A binder for this DUF1488 family protein from Paraburkholderia domus faces a mixed surface, where helices and loops place aromatic and aliphatic side chains among acids and bases. It has to cover the greasy parts while giving the polar groups it buries a substitute for water.

The target sequence: MDVVDFAAGVSSDGSAIAFRLSGRIGDAECAITREALEVHFWLPVGADASRMLRTFADGRNRIVAVAERKMRARPGQPVRLNSHDFGAKR

The starting binder, a nanobody (VHH): QVQLQESGGGLVQAGGSLRLSCAASGSLFEIPPMGWYRQAPGKEREQVAGIASDGWTNYADSVKGRFTISRDNDTVYLQMNSLKPEDTAVYYCAARELGSGDGGGWYEYWGQGTQVTVSS

Here is the predicted structure of the unmutated complex.
């Protein structure tokens, strides 16, 4: 699966990045929260939209992998990635 | 409470290497994302490297190709090669722990710092 670049963008309130996935099991509208980018991708607190998009691009493969797992669990539904989606149990 | 203990700092000649270690302990339900930051005198603290819970890594442009972050259980390492005088700083280990609930906040824990001095 891959991110459709045309769909990627920072939300109007700056709280998330919206993007689209397309692939074998279909398409999904996705978002990743600012907090997830801060915690797991080292986005500086208070970063502007340009820095958010760079951080998203740097972590794209990891973000896509997590989004795909969530999409498989709930096919056909929008995918929202928050801070807890990137944690690992001990 | 997450507790962090750094070690491995010291004095080294330019071109040399050091390996920093950071042991994390405390109330860790999940494997935390951890990272290294540095602060030189008169400068802002800056992120140097980070390692996520699943092993994904990120580096500041100024250290790419020279520094490597790695993890062995609750201990995170920073291998610093080809050191330059501008790498002189106090190096801090940091860890992040998620709050309860969906989309909840997070907490950041810091070590005390370890001095790295690179002489020319």
């Amino acid at each position: 699966m891959d991110v459709v670049d045309f769909a990627a963008g920072v939300s109007s309130d700056g709280s998330a990045i919206a993007f689209r996935l397309s692939g074998r099991i279909g398409d999904a509208e996705c978002a990743i929260t600012r907090e997830a980018l801060e915690v797991h991708f080292w986005l500086p607190v208070g970063a502007d939209a340009s820095r958010m998009l760079r951080t998203f691009a740097d972590g794209r493969n990891r973000i896509v992998a997590v989004a795909e797992r969530k999409m498989r669990a709930r096919p056909g539904q929008p995918v929202r990635l928050n801070s807890h989606d990137f944690g690992a149990k001990r | 409470q997450v507790q962090l203990q750094e070690s491995g700092g010291g004095l080294v000649q330019a071109g040399g290497s050091l390996r920093l270690s950071c042991a994390a302990s405390g109330s860790l339900f999940e494997i935390p994302p951890m990272g290294w930051y540095r602060q030189a005198p008169g400068k802002e603290r800056e992120q140097v490297a980070g390692i996520a819970s699943d092993g994904w890594t990120n580096y500041a442009d100024s250290v790419k190709g020279r520094f490597t972050i790695s993890r062995d259980n609750d201990t995170v390492y920073l291998q610093m090669n080809s050191l330059k005088p501008e790498d002189t700083a106090v190096y801090y280990c940091a860890a992040r722990e998620l709050g309860s609930g969906d989309g909840g906040g997070w907490y950041e824990y810091w070590g005390q710092g370890t001095q790295v001095t690179v002489s020319s």

Numbering runs sequentially along each chain, without an antibody scheme. However plausible they look, all structures and binding effects here are computed, not measured. Each round mutates the current lead, initially the starting nanobody, and its mutations are kept only if the variant takes over.

In the first round, the I31L+G50L variant should bind much less tightly than the start. Originally, I31 in CDR1 lies against the target's A88 and R90, with a backbone hydrogen bond to A88, and G50 in CDR2 grazes the target's W42. The variant cannot be placed reliably, perhaps because leucine needs room that glycine does not.

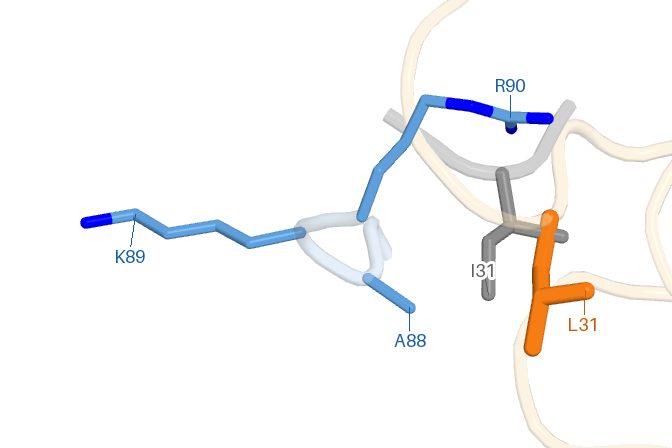
I31L laid onto the earlier pose near target A88, K89 and R90, with the old side chain gray, the new one orange and target residues blue. Throughout, dashed lines are the polar contacts of just the one model drawn; the text follows the consensus of the predictions, so the two can differ.

Per the model, P33F+S100P probably boosts affinity greatly, and it becomes the current lead. In CDR1, F33 meets the target's W42 as proline did, but offers the indole an aromatic partner. In CDR3, P100 brushes the target's H84, where serine had no lasting contact. The binder's P32 now reaches target H40, and its framework Y37 touches and hydrogen-bonds to W42, while I31 lets go of A88 and R90. Better enclosure of W42 may explain the gain, though loop stiffening by P100 could contribute.

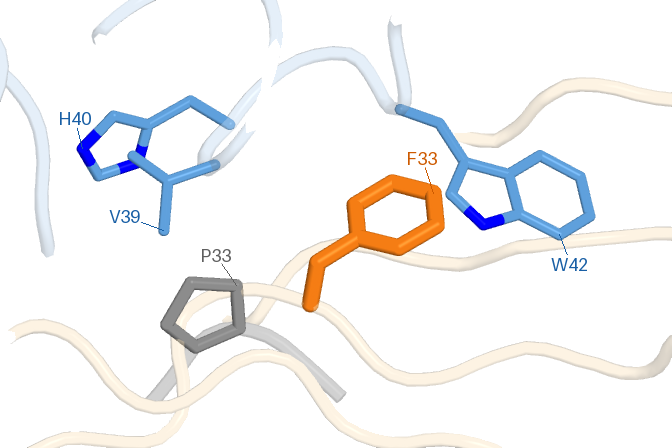
P33F beside target V39, H40 and W42.

Consider R96Y+L98F, which tends to worsen predicted binding sharply. In the lead's CDR3, R96 hydrogen-bonds to the backbone of target E38 and L43 and rests on V39 and W42, while L98 covers target V39, S83 and H84. The variant has no dependable pose. Tyrosine probably cannot match arginine's reach to backbone carbonyls, and phenylalanine may fit poorly too.

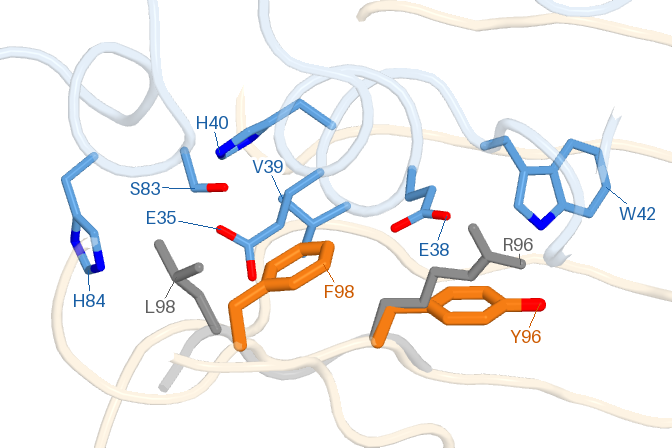
R96Y+L98F laid onto the earlier pose amid target E38, V39, W42, S83 and H84.

The D54F+R96D variant should bind far more weakly than the current lead. D54 in CDR2 normally forms a salt bridge with the target's R62, which phenylalanine cannot do. Aspartate at binder position 96 would offer negative charge to carbonyls that need donors. Either change could explain why no credible complex emerges.

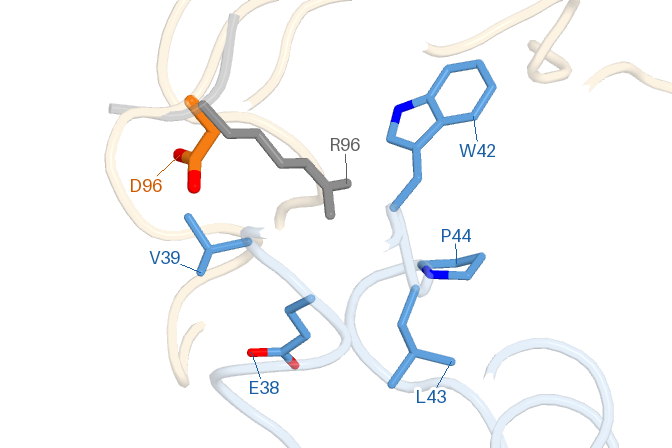
R96D laid onto the earlier pose near target E38, V39, W42 and L43.

Per the model, G99D+Y107S probably raises affinity, and both CDR3 mutations pass into the current lead. D99 gives up glycine's backbone hydrogen bond to the target's H84, and binder position 107 makes no sustained contact before or after. The binder's G104 gains a backbone hydrogen bond to target S83, while its W106 leaves target E35. The loop may settle differently, but these contacts do not clearly explain the gain.

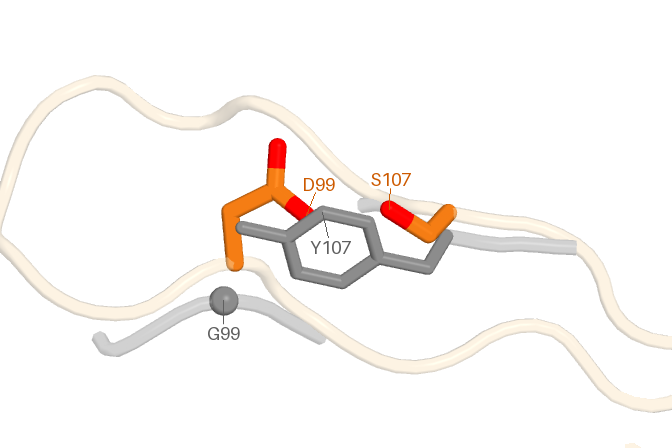
G99D+Y107S, with no target residue close enough to draw.

Consider G104R+W106D, which the model expects to weaken binding severely. R104 loses the backbone bond to the target's S83. W106 had hydrogen-bonded to target E38 and covered E38, V39 and V45, whereas D106 sits near the like charges of target E35 and E38. The binder's R96 also slips off W42. Repulsion and lost nonpolar cover are plausible causes.

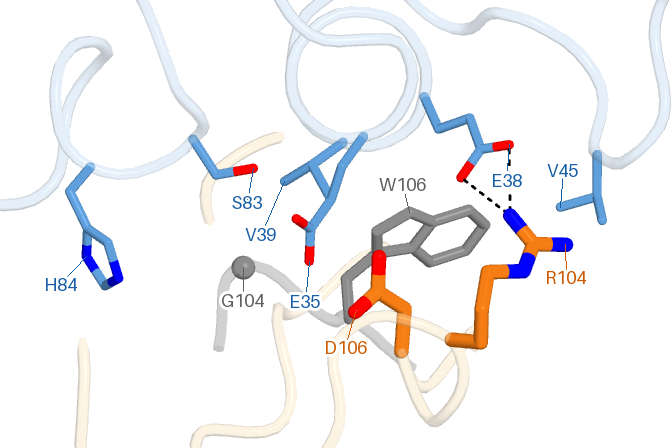
G104R+W106D with target E35, E38, V39, V45, S83 and H84.

The G50S+D54Y variant should fall well short of the current lead in affinity, and its placement is uncertain. Tyrosine removes the charge that pairs with the target's R62, and even a small serine adds bulk near target W42. The two effects cannot be separated.

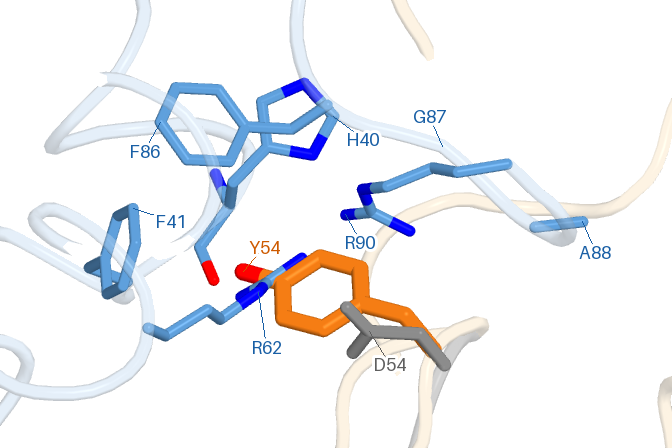
D54Y laid onto the earlier pose near target H40, F41 and R62.

Per the model, G50L+D102I probably lowers affinity greatly, leaving no trustworthy pose. D102 in CDR3 only skims the target's H84, so isoleucine has little direct contact to disrupt. G50L also appeared in the first round, which points tentatively to crowding near target W42.

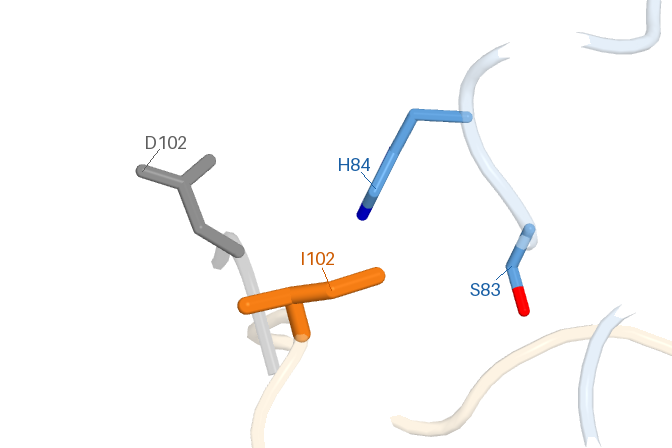
D102I laid onto the earlier pose beside target S83 and H84.

Consider F33Y+N58S, which brings a large predicted loss of binding. In the current lead, F33 touches both H40 and W42 of the target, but Y33 keeps only W42. In CDR2, N58 hydrogen-bonds to the target's D58, while the shorter S58 settles against W42 instead. The binder's R96 loses its W42 contact too. An added hydroxyl may disturb the fit, though the missing hydrogen bond could matter as much.

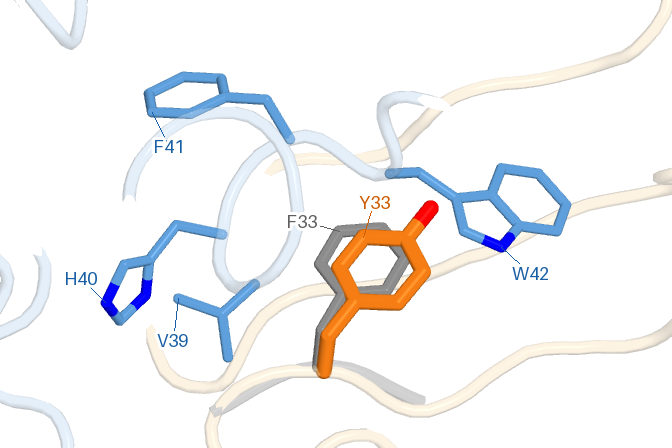
F33Y with target V39, H40, F41 and W42.

The P32R+G103K variant should bind much less tightly than the current lead. P32 in CDR1 sits against the target's V39 and H40; arginine keeps H40 and hydrogen-bonds to the backbone of target F86, but abandons V39. K103 loses glycine's faint touch on target H84, and the binder's R96 again parts from W42. The new bond apparently cannot make up for looser packing or altered loop shapes.

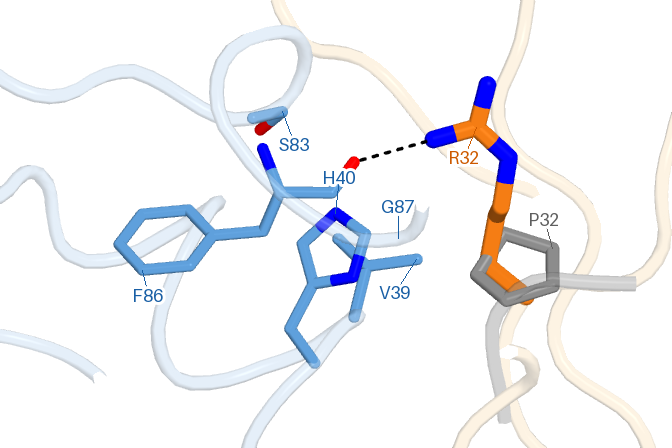
P32R near target V39, H40 and F86.

Per the model, G50S+R96D probably cuts affinity steeply, and the binding mode is unresolved. Both mutations have appeared in weaker variants with other partners. Serine may crowd the target's W42, and aspartate cannot donate arginine's hydrogen bonds to the backbone of target E38 and L43.

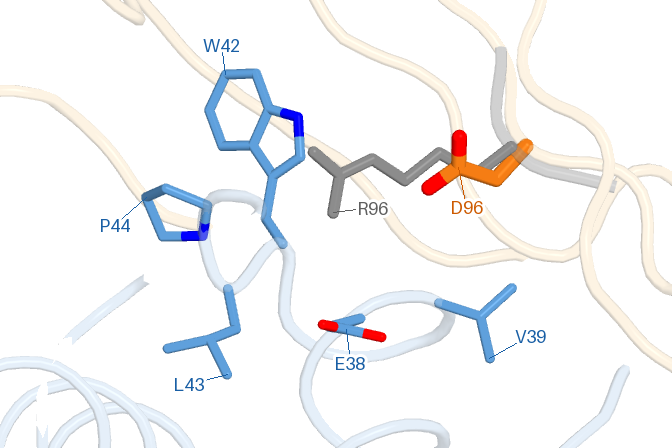
R96D laid onto the earlier pose beside target E38, W42, L43 and P44.

Consider F33Y+W106I, which tends to reduce modelled binding drastically and yields no convincing complex. Isoleucine stays hydrophobic, but lacks both the indole NH that bonds to the target's E38 and the broad face that covers V39 and V45. Tyrosine may add its own misfit at target H40 and W42.

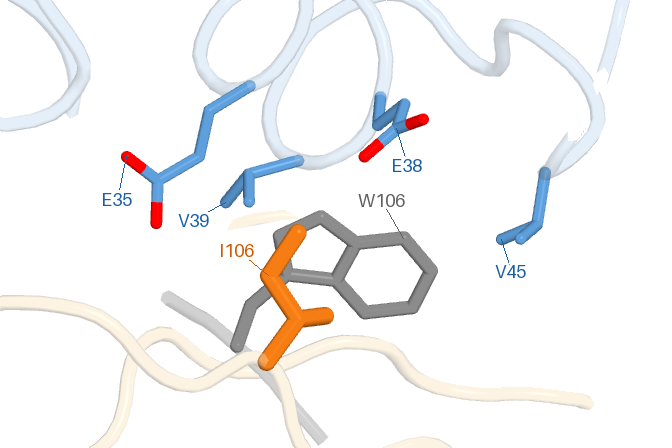
W106I laid onto the earlier pose near target E35, E38, V39 and V45.

The D54Y+W56L variant should be a far weaker binder than the current lead, and the model cannot position it with confidence. W56 in CDR2 spreads across the target's F41, D58, G59 and R62, a span leucine is unlikely to fill. With the salt bridge removed as well, R62 would lose two neighboring partners at once.

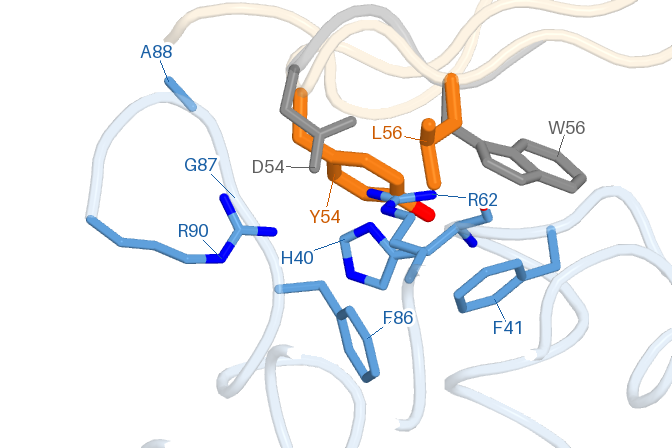
D54Y+W56L laid onto the earlier pose around target H40, F41 and R62.

Per the model, E97Q+G104H probably improves affinity, and this CDR3 pair joins the current lead. H104 keeps the backbone hydrogen bond to the target's S83 and adds side-chain contact with target N82. The binder's E30 gains a hydrogen bond to the backbone of target A88. Binder position 97 stays out of steady contact, though removing its charge could help indirectly. The compact imidazole may suit this polar loop better than arginine, which was tried only alongside W106D.

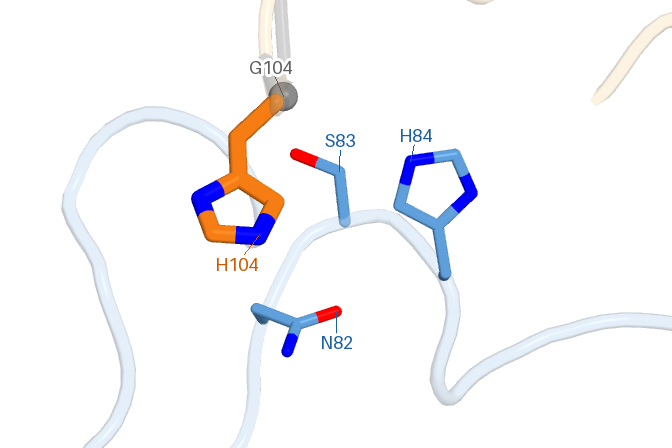
G104H beside target N82, S83 and H84.

Consider E30R+F33G, which is predicted to impair binding heavily, with no reliable pose to inspect. Glycine strips away the ring lying on the target's H40 and W42, probably leaving a gap. Arginine reverses the charge of the CDR1 residue that bonds to the backbone of target A88.

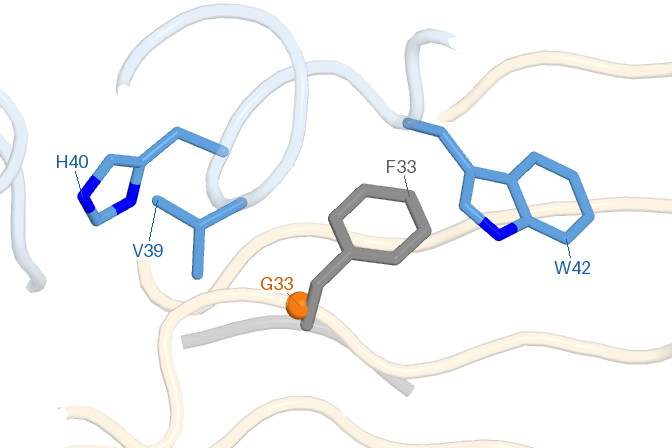
F33G laid onto the earlier pose near target V39, H40 and W42.

The D54Y+L98I variant should lose much of the current lead's affinity, and its docking is doubtful. Isoleucine branches closer to the backbone than leucine, which may spoil the fit on the target's V39 and S83. However, every D54Y variant has fared this way, so losing the salt bridge to target R62 may be enough.

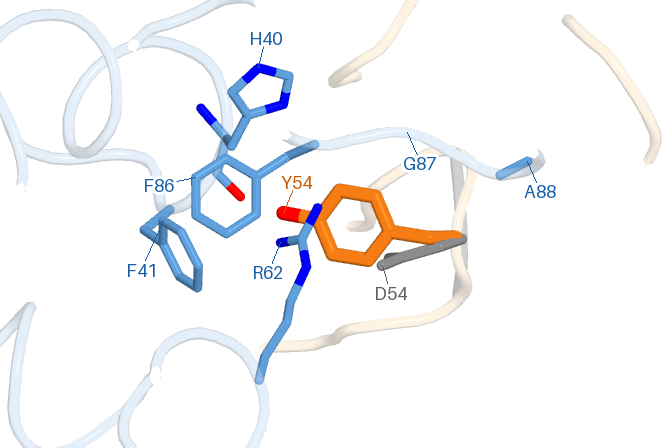
D54Y laid onto the earlier pose with target F41, R62, F86 and A88.

Per the model, L28I+F33P probably lowers affinity by a wide margin. Binder position 28 has no persistent contact with either side chain. The restored P33 touches the target's V39, H40 and W42, and the binder's I31 regains A88 and R90, but its P32 leaves V39 and H40 and its E30 releases A88. CDR1 thus drifts toward its starting arrangement, which suggests that phenylalanine helps seat the whole loop.

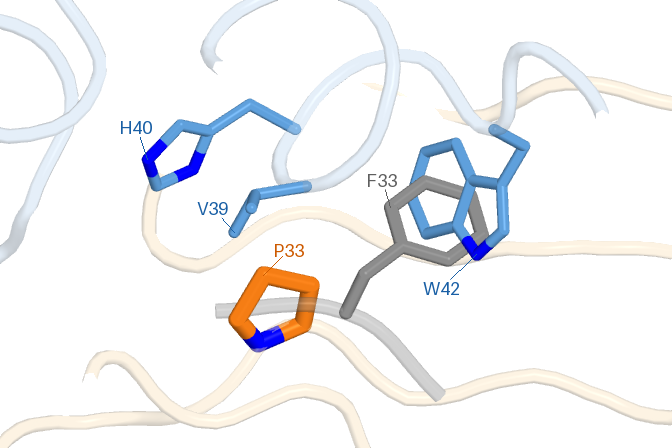
F33P with target V39, H40 and W42.

Consider G50R+D102E, which also comes with a steep computed drop in binding and no settled pose. Glutamate preserves the charge at a marginal contact with the target's H84, so the likelier cause is arginine squeezed in near target W42. This fits the leucine and serine variants at binder position 50.

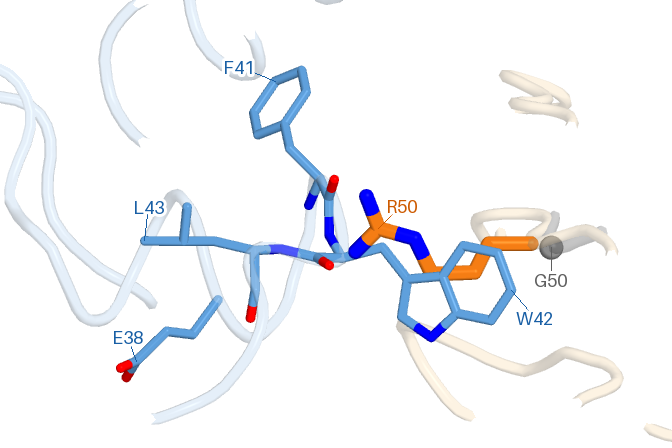
G50R laid onto the earlier pose beside target E38, F41, W42 and L43.

The F33P+D54E variant should bind much more weakly than the current lead. E54 preserves the salt bridge to the target's R62, and P33 touches target V39 and W42. The binder's L28 and E30 pick up target R90 and its S53 reaches A88, but P32 again loses V39 and H40, and E30 its A88 bond. The repeated CDR1 shift implicates proline, though the longer acid may cost something too.

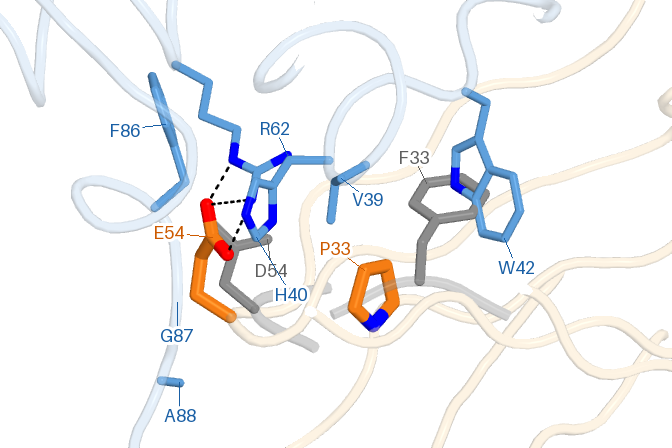
F33P+D54E with target V39, H40, W42 and R62.

The best design overall carries P33F+E97Q+G99D+S100P+G104H+Y107S. It has a confidently modelled interface and is predicted to bind far better than the start.

The final sequence: QVQLQESGGGLVQAGGSLRLSCAASGSLFEIPFMGWYRQAPGKEREQVAGIASDGWTNYADSVKGRFTISRDNDTVYLQMNSLKPEDTAVYYCAARQLDPGDGHGWSEYWGQGTQVTVSS

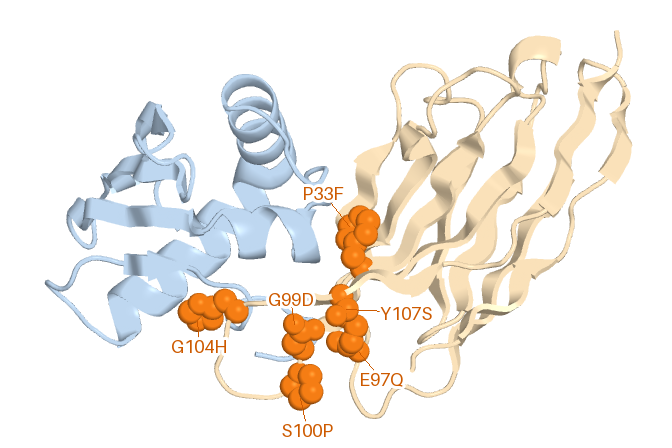
The whole final complex, with the target pale blue, the binder pale orange and side chains that differ from the start as orange spheres.

The predictions favor a binder that surrounds the target's V39, H40 and W42, using P32, an aromatic F33 and framework Y37 and Q47, with side-chain-free G50 leaving room. On the target's R62 side, they favor an acid at binder position 54, a broad W56 and N58 bonding to target D58. In CDR3, R96 supplies donors to the target backbone, W106 both covers and hydrogen-bonds to target E38, and L98 and H104 engage the loop around target S83.

They disfavor any side chain tried at binder position 50, aromatics at 54, replacement of R96 or W106, an acid facing target E35 and E38, and proline, glycine or tyrosine in place of F33. Since mutations always come in pairs, these preferences are inferences, firmest where a position behaves alike with different partners.